Recognizing an acidic helical surface of an amidohydrolase

A protein surface crowded with charged side chains is difficult to cover, because each buried charge gives up water and needs a polar partner in return. The site in this case, on an amidohydrolase from Planctomycetota, was largely helical and mixed several glutamates with arginines, glutamines and a few nonpolar residues. The binder was a nanobody.

Target sequence: MLQPVEAVEQIEPLLAHLWMVRTFLKHAEEIQDSLEMLEIPRTLFDVIRATEPALQAGDHARYIHKLRGKMGRLREAREQLASQYSVYSDHTNFQMAARSLTATVVSIEAVLSQCPPPGSPPPQAAPSAD

Starting nanobody: EVQLVESGGGLVQAGDSLRLSCTASGRISSIRSVAWFRQAPGKEREFVSVILWRSGRSDYADSVRGRFSISADSAKNTVYLQMNSLKPEDTAVYYCAVREPTSRGRYRDGEGYDHWGQGTQVTVSS

This is the structural model for those sequences.
Amino acid sequence: MLQPVEAVEQIEPLLAHLWMVRTFLKHAEEIQDSLEMLEIPRTLFDVIRATEPALQAGDHARYIHKLRGKMGRLREAREQLASQYSVYSDHTNFQMAARSLTATVVSIEAVLSQCPPPGSPPPQAAPSAD
Amino acid sequence: EVQLVESGGGLVQAGDSLRLSCTASGRISSIRSVAWFRQAPGKEREFVSVILWRSGRSDYADSVRGRFSISADSAKNTVYLQMNSLKPEDTAVYYCAVREPTSRGRYRDGEGYDHWGQGTQVTVSS
Repeated sequence: MLQPVEAVEQIEPLLAHLWMVRTFLKHAEEIQDSLEMLEIPRTLFDVIRATEPALQAGDHARYIHKLRGKMGRLREAREQLASQYSVYSDHTNFQMAARSLTATVVSIEAVLSQCPPPGSPPPQAAPSAD
Repeated sequence: EVQLVESGGGLVQAGDSLRLSCTASGRISSIRSVAWFRQAPGKEREFVSVILWRSGRSDYADSVRGRFSISADSAKNTVYLQMNSLKPEDTAVYYCAVREPTSRGRYRDGEGYDHWGQGTQVTVSS
């Protein structure tokens, strides 16, 4: 079991990867006229923003809770990118963005799977030891 | 399997309004977007409007932008097309179509849609 603070430390670099994928897609000329494709960077941005208040407050349990609430949409965005990018471009940048998003989502899920399930009672504080 | 039923068509005069409905029934695991297409006699089917199911964002063909409005009621699996300031050139059979998340192609192209209704006739007289 990962403690929430440990999970947040592992996830924050993964959100940086999401940001790079989001930034690439947001500015990719090939998709600017596609409402559906532009939902992908919007979703990636929303996932990242959902965790910011908890991170700033040091509330790691809330961070994990908020991220879990976004995972369904994140998986959908990953699937949409993987299945659709070749309609718009054969460029290696799109292939790598799809690969990067897939790897990042898999890694986030692996970290979350090592955390207590939603609604689990919090662990009791250990007695002080001296 | 999956069925789409359009309703609300009819005969109206230029300048009138109509509201079309499209209700999905059957088992659809998810919906990416819902669109309206139309086909006038002797013409190819053309894109009218689309709504993204999750976000509610929408797009329109230039010929209807500002006059038509698409909306959705996800609780009823129903999409509406409000058509205002109707013109004789809007006369067509209107079809709704559903696009699943794994469908390929562009949302303005009919080939990118997995399920289609049978259509409802809209006739606008001068």

Numbering runs sequentially along each chain rather than by an antibody convention. All structures and outcomes were computed, so statements about binding describe the quality of a predicted interface, untested by experiment. Each round mutated the best design so far, called the reference.

Round 1 introduced R106F in the nanobody's CDR3 loop, where the arginine lay against target Y88. Predicted affinity decreased. The nanobody adopted a different pose, with F106 against target K26, P41, R42 and F45. The exposed ring may have favored that less polar patch over the original arrangement.

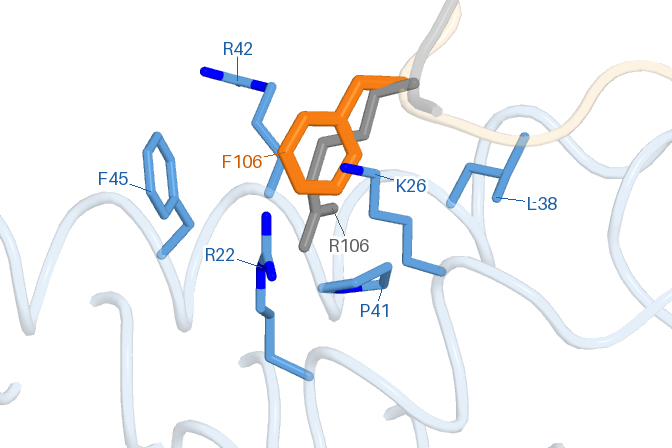
R106F near target K26, P41, R42 and F45, with the old binder laid onto the new pose, the old side chain gray, the new one orange and target residues blue. Each close-up shows one of several predicted models, with close polar atoms joined by dashes; only those that persist from model to model count as bonds in the text.

Round 2 tried S103N+Y107L in CDR3. S103 had made a backbone hydrogen bond to target Q84, while Y107 covered target S34, L35 and E36 and hydrogen-bonded to the L35 backbone. The variant was a far poorer predicted binder and could not be placed reliably. Leucine lacks tyrosine's flat ring and hydroxyl, a plausible cause, although this round did not separate the mutations.

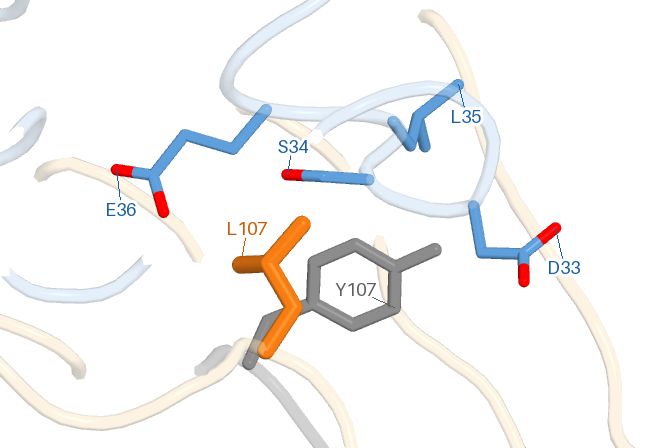
Y107L beside target D33, S34, L35 and E36.

Round 3 made R32K+R54D. R32, in CDR1, had formed a salt bridge with target E36 and touched Q80 and Q84. R54, in CDR2, had paired with target E76 while lying against R73. Computed binding went down. K32 retained only the E36 interactions and D54 had no lasting partner, though nanobody Y107 gained a hydrogen bond to the target D33 backbone. Either lost glutamine packing or the broken E76 pair could have been responsible.

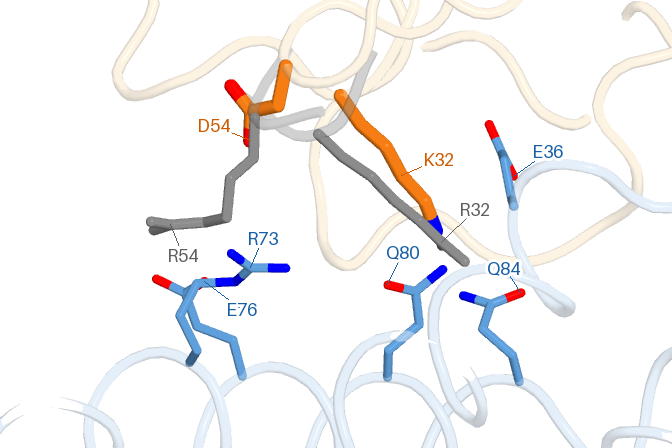
R32K+R54D with target E36, R73, E76, Q80 and Q84.

In round 4, R99P+T102S replaced a CDR3 arginine paired with target E36 and a threonine that grazed target E79, S83 and Q84. The combination was expected to hurt greatly, and no dependable pose emerged. Proline removes the charge and restricts the backbone, either of which might have unsettled the loop.

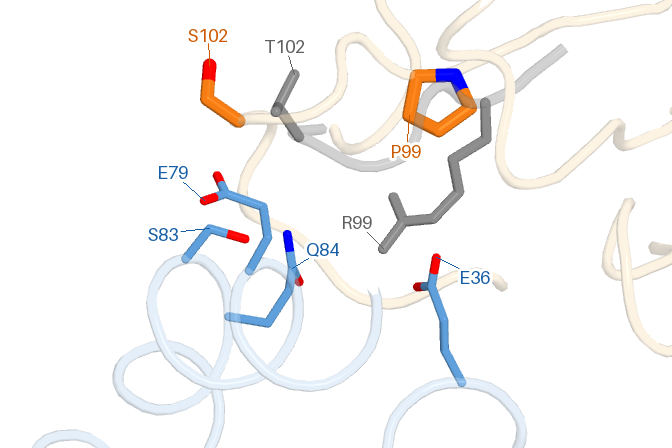
R99P+T102S with target E36, E79, S83 and Q84.

Round 5 brought R57I+D59E to CDR2. R57 had formed a salt bridge with target E39 and rested against L35 and the like-charged R42, whereas D59 only brushed L35. Predicted affinity fell sharply, leaving the docking uncertain. Isoleucine cannot compensate the charge of E39, which may have outweighed any relief from repulsion, but the share of D59E was unknown.

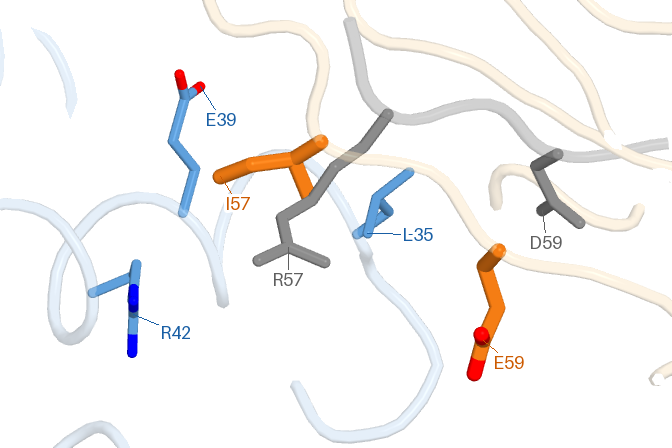
R57I+D59E with target L35, E39 and R42.

Round 6 tested Y107R, replacing the ring that lay across target S34, L35 and E36. The nanobody was predicted to bind much worse and had no well-defined placement. A positive charge near an acidic residue was apparently no substitute for the fit of tyrosine.

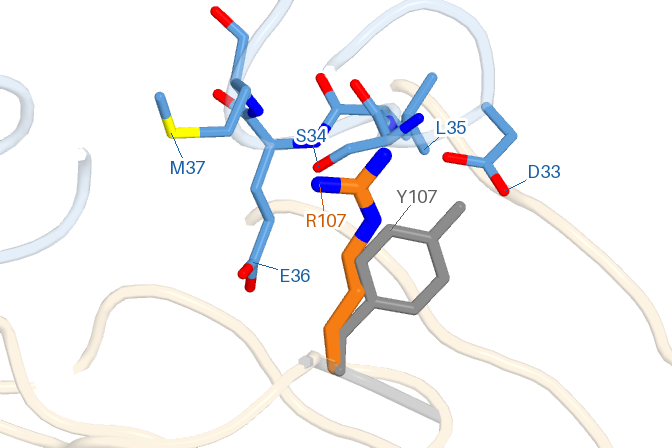
Y107R laid onto the earlier design's pose, beside target residues D33 through M37.

Round 7 applied Y107L alone to that tyrosine and its hydrogen bond to the target L35 backbone. Computed binding dropped steeply, again without a reliable pose. This mutation was therefore sufficient for a loss like that in round 2, suggesting that nonpolar bulk alone did not satisfy the site.

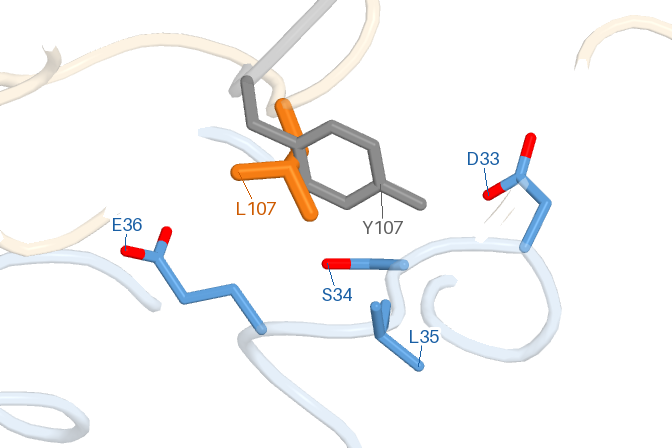
Y107L with target D33, S34, L35 and E36.

Round 8 combined S55E+T102S. S55, in CDR2, had hydrogen-bonded to target E39, and T102 lightly touched target E79, S83 and Q84. Predicted affinity increased, and the variant replaced the starting design as the reference. E55 packed against E39 despite their like charges, and S102 skimmed target Q80 and Q84. Nanobody R32 also lost its salt bridge to target E36 and its packing against Q84. These contacts did not explain the gain.

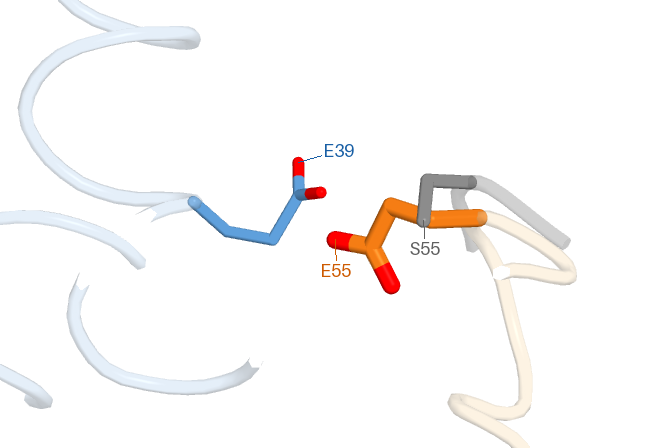
S55E beside target E39.

Round 9 made R32S, at a residue that now hydrogen-bonded to target Q80. This was expected to hurt severely, and no convincing complex was obtained. Serine was probably too short to reach Q80 or fill the space the arginine had occupied.

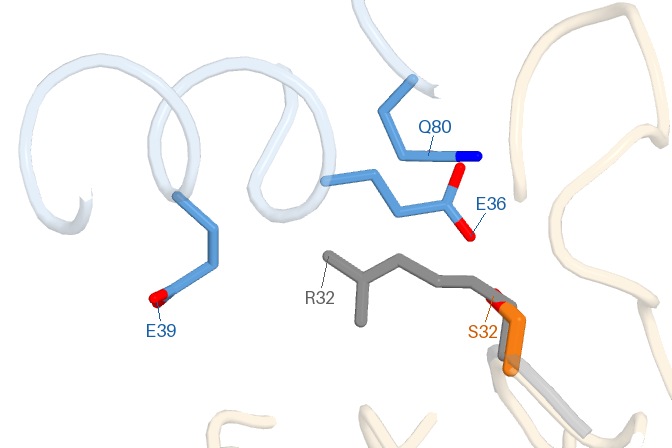
R32S laid onto the earlier design's pose, with target E36, E39 and Q80.

Round 10 replaced the same Q80-bonded arginine through R32F. Computed binding went up, and F32 joined the reference. The ring lay against target E36 and Q80, while nanobody S102 gained packing against target E79. Glutamate and glutamine carry methylene groups behind their polar tips, and a broad ring may have covered these better than the flexible arginine did.

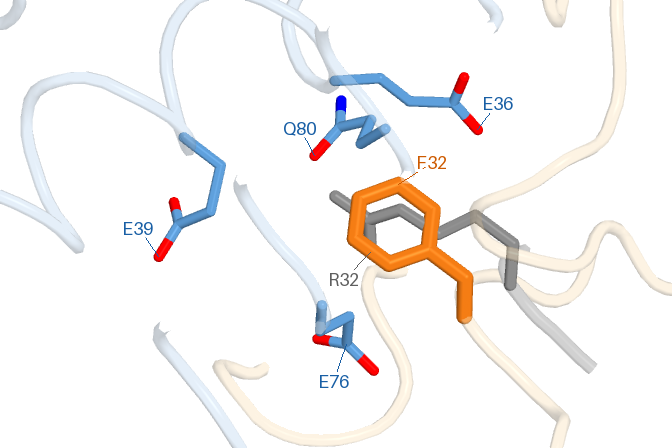
R32F among target E36, E39, E76 and Q80.

Round 11 tried F32Y+P101H. F32 had rested on target E36 and Q80, while P101, in CDR3, touched target E76 and E79 and made a backbone hydrogen bond to Q84. The result was a much poorer predicted binder. Y32 kept the ring's partners, but H101 made only a backbone hydrogen bond to Q80, and nanobody S102 lost its packing against E79. Losing proline's fit or burying the new hydroxyl could each have contributed.

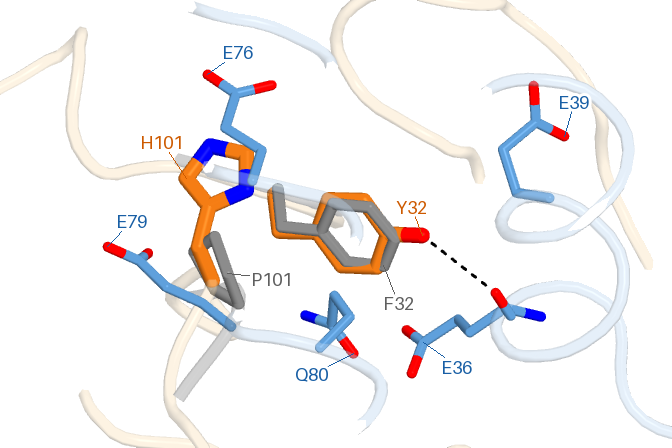
F32Y+P101H with target E36, E39, E76, E79 and Q80.

In round 12, E100S+D109E altered two CDR3 acids, of which E100 had grazed target Q84 and D109 had no persistent target contact. The variant was predicted to bind better and became the reference. Neither new residue engaged the target steadily, but nanobody R104 gained packing against target S83. The benefit was presumably indirect, through loop shape or less negative charge near an acidic surface, and could not be assigned to either mutation.

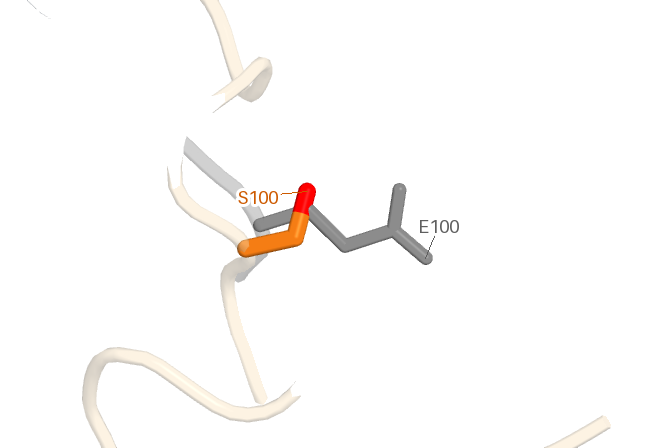
E100S, with no target residue near enough to be drawn.

Round 13 made the reversion F32R, removing a ring that by then touched target E36, E39 and Q80. Predicted affinity decreased, so phenylalanine stayed. The arginine made only glancing contact with those residues, although nanobody L52 gained packing against E36. As in round 10, coverage seemed to matter more here than complementary charge.

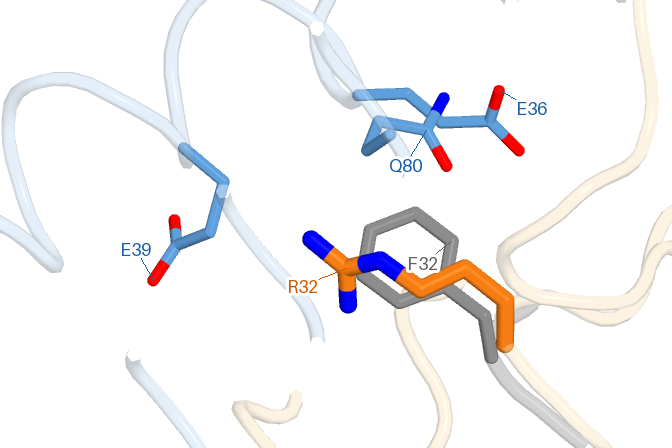
F32R with target E36, E39 and Q80.

Round 14 introduced R106Y+Y107F. R106 had lain against target V87 and Y88 and hydrogen-bonded to the V87 backbone, while Y107 covered target S34 and E36 and bonded to the L35 backbone. Computed binding went down markedly. The pose shifted, neither new ring held a steady contact, and nanobody E55 lost a salt bridge it had by then formed with target R73. Removing both bonds to the target backbone probably released this end of the loop.

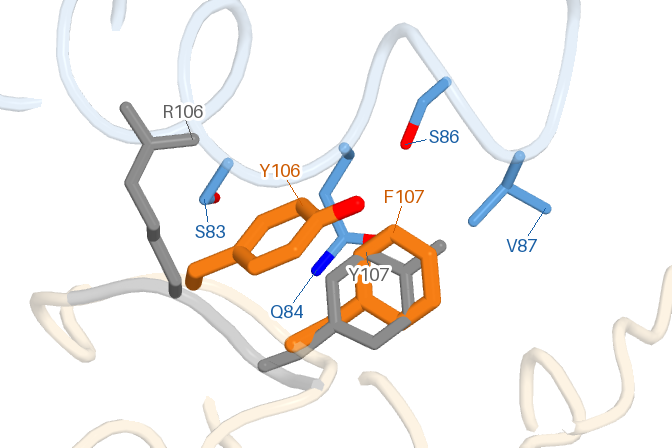
R106Y+Y107F with target S83, Q84, S86 and V87, the old binder laid onto the new pose.

Round 15 tested R99I+S103A. R99 had been paired with target E36, and S103 scarcely met target S83 and Q84. The nanobody was predicted to bind far worse, and its position became uncertain. Together with round 4, this pointed to the salt bridge as important, although R99 was never mutated alone.

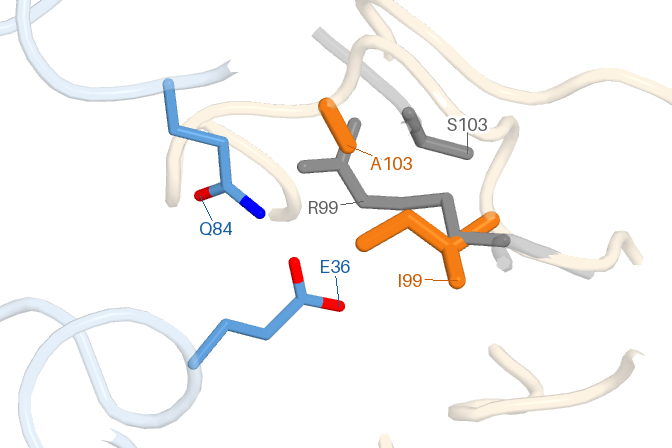
R99I+S103A laid onto the earlier design's pose, with target E36 and Q84.

Round 16 made S102Y+Y107P, replacing the serine against target E79 and the tyrosine that engaged target S34, L35 and E36. A large decrease in predicted affinity followed. Y102 still touched E79, but P107 reached only E36. Nanobody R99 also lost its hold on E36, and R104 its packing against target S83. Proline may have distorted CDR3 as well as removing the tyrosine's hydrogen bond.

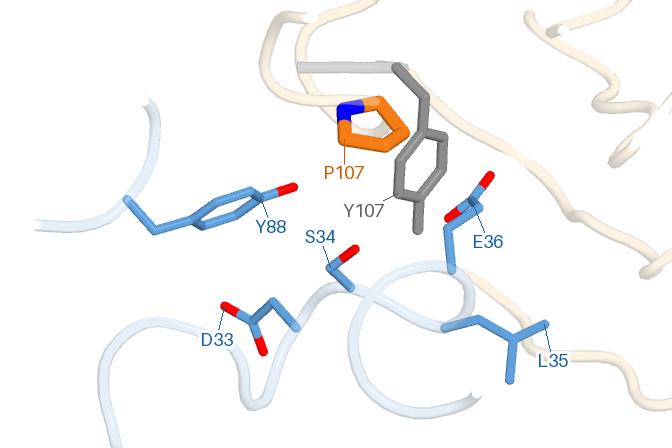
Y107P with target D33, S34, L35, E36 and Y88.

Round 17 tried P101Y, where the proline sat against target E76. Computed binding was essentially unchanged, and the reference was kept. Y101 touched both E76 and Q80, and nanobody Y107 gained a hydrogen bond to the target D33 backbone. However, nanobody E55 lost its salt bridge to target R73, and R104 its packing against target S83, so gains and losses may have cancelled. Proline itself was evidently not required.

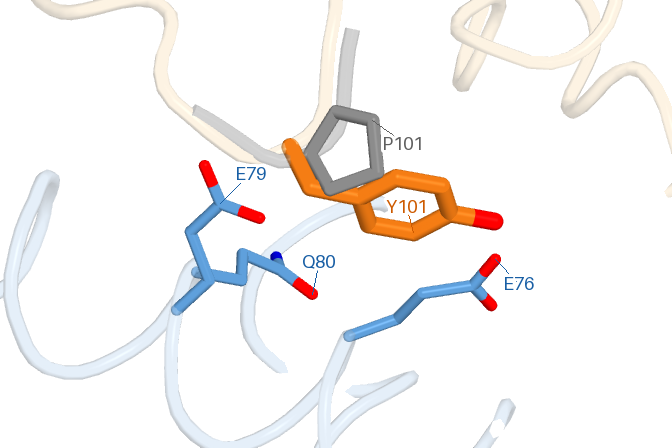
P101Y beside target E76, E79 and Q80.

The best design was the reference from round 12, carrying R32F+S55E+E100S+T102S+D109E. It was a far better predicted binder than the starting nanobody, with a confidently modelled interface.

Final nanobody: EVQLVESGGGLVQAGDSLRLSCTASGRISSIFSVAWFRQAPGKEREFVSVILWREGRSDYADSVRGRFSISADSAKNTVYLQMNSLKPEDTAVYYCAVRSPSSRGRYREGEGYDHWGQGTQVTVSS

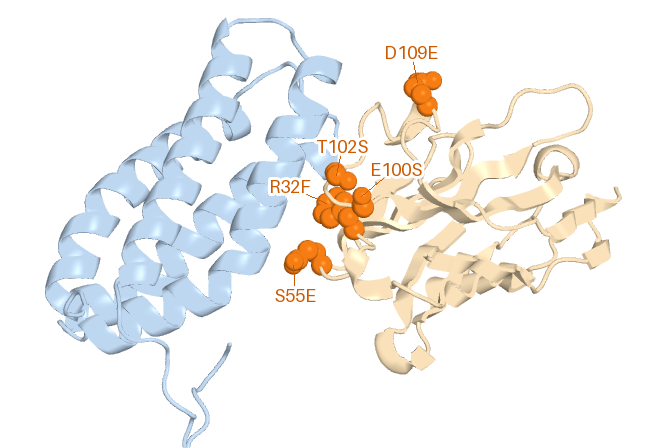
The final complex, with the target pale blue, the nanobody pale orange and side chains that differ from the start as orange spheres.

The predictions favored a binder that met the target's glutamates with arginines, pairing R99 with E36, R57 with E39 and R54 with E76, although the mutations testing these always came in pairs. Nearby, nanobody S33 hydrogen-bonded to target E36, L52 covered target L35 and E39, and E55 paired with target R73. Position 32 fared best with phenylalanine across target E36, E39 and Q80, even on this acidic surface. Nanobody Y107 and R106 each combined packing with a hydrogen bond to the target backbone, at L35 and V87 respectively. Serines at 100 and 102 accompanied predicted gains, and position 101 accepted proline or tyrosine. The predictions argued against removing the paired arginines, shrinking residue 32 to serine, placing an aromatic ring at 106, or giving up the tyrosine at 107.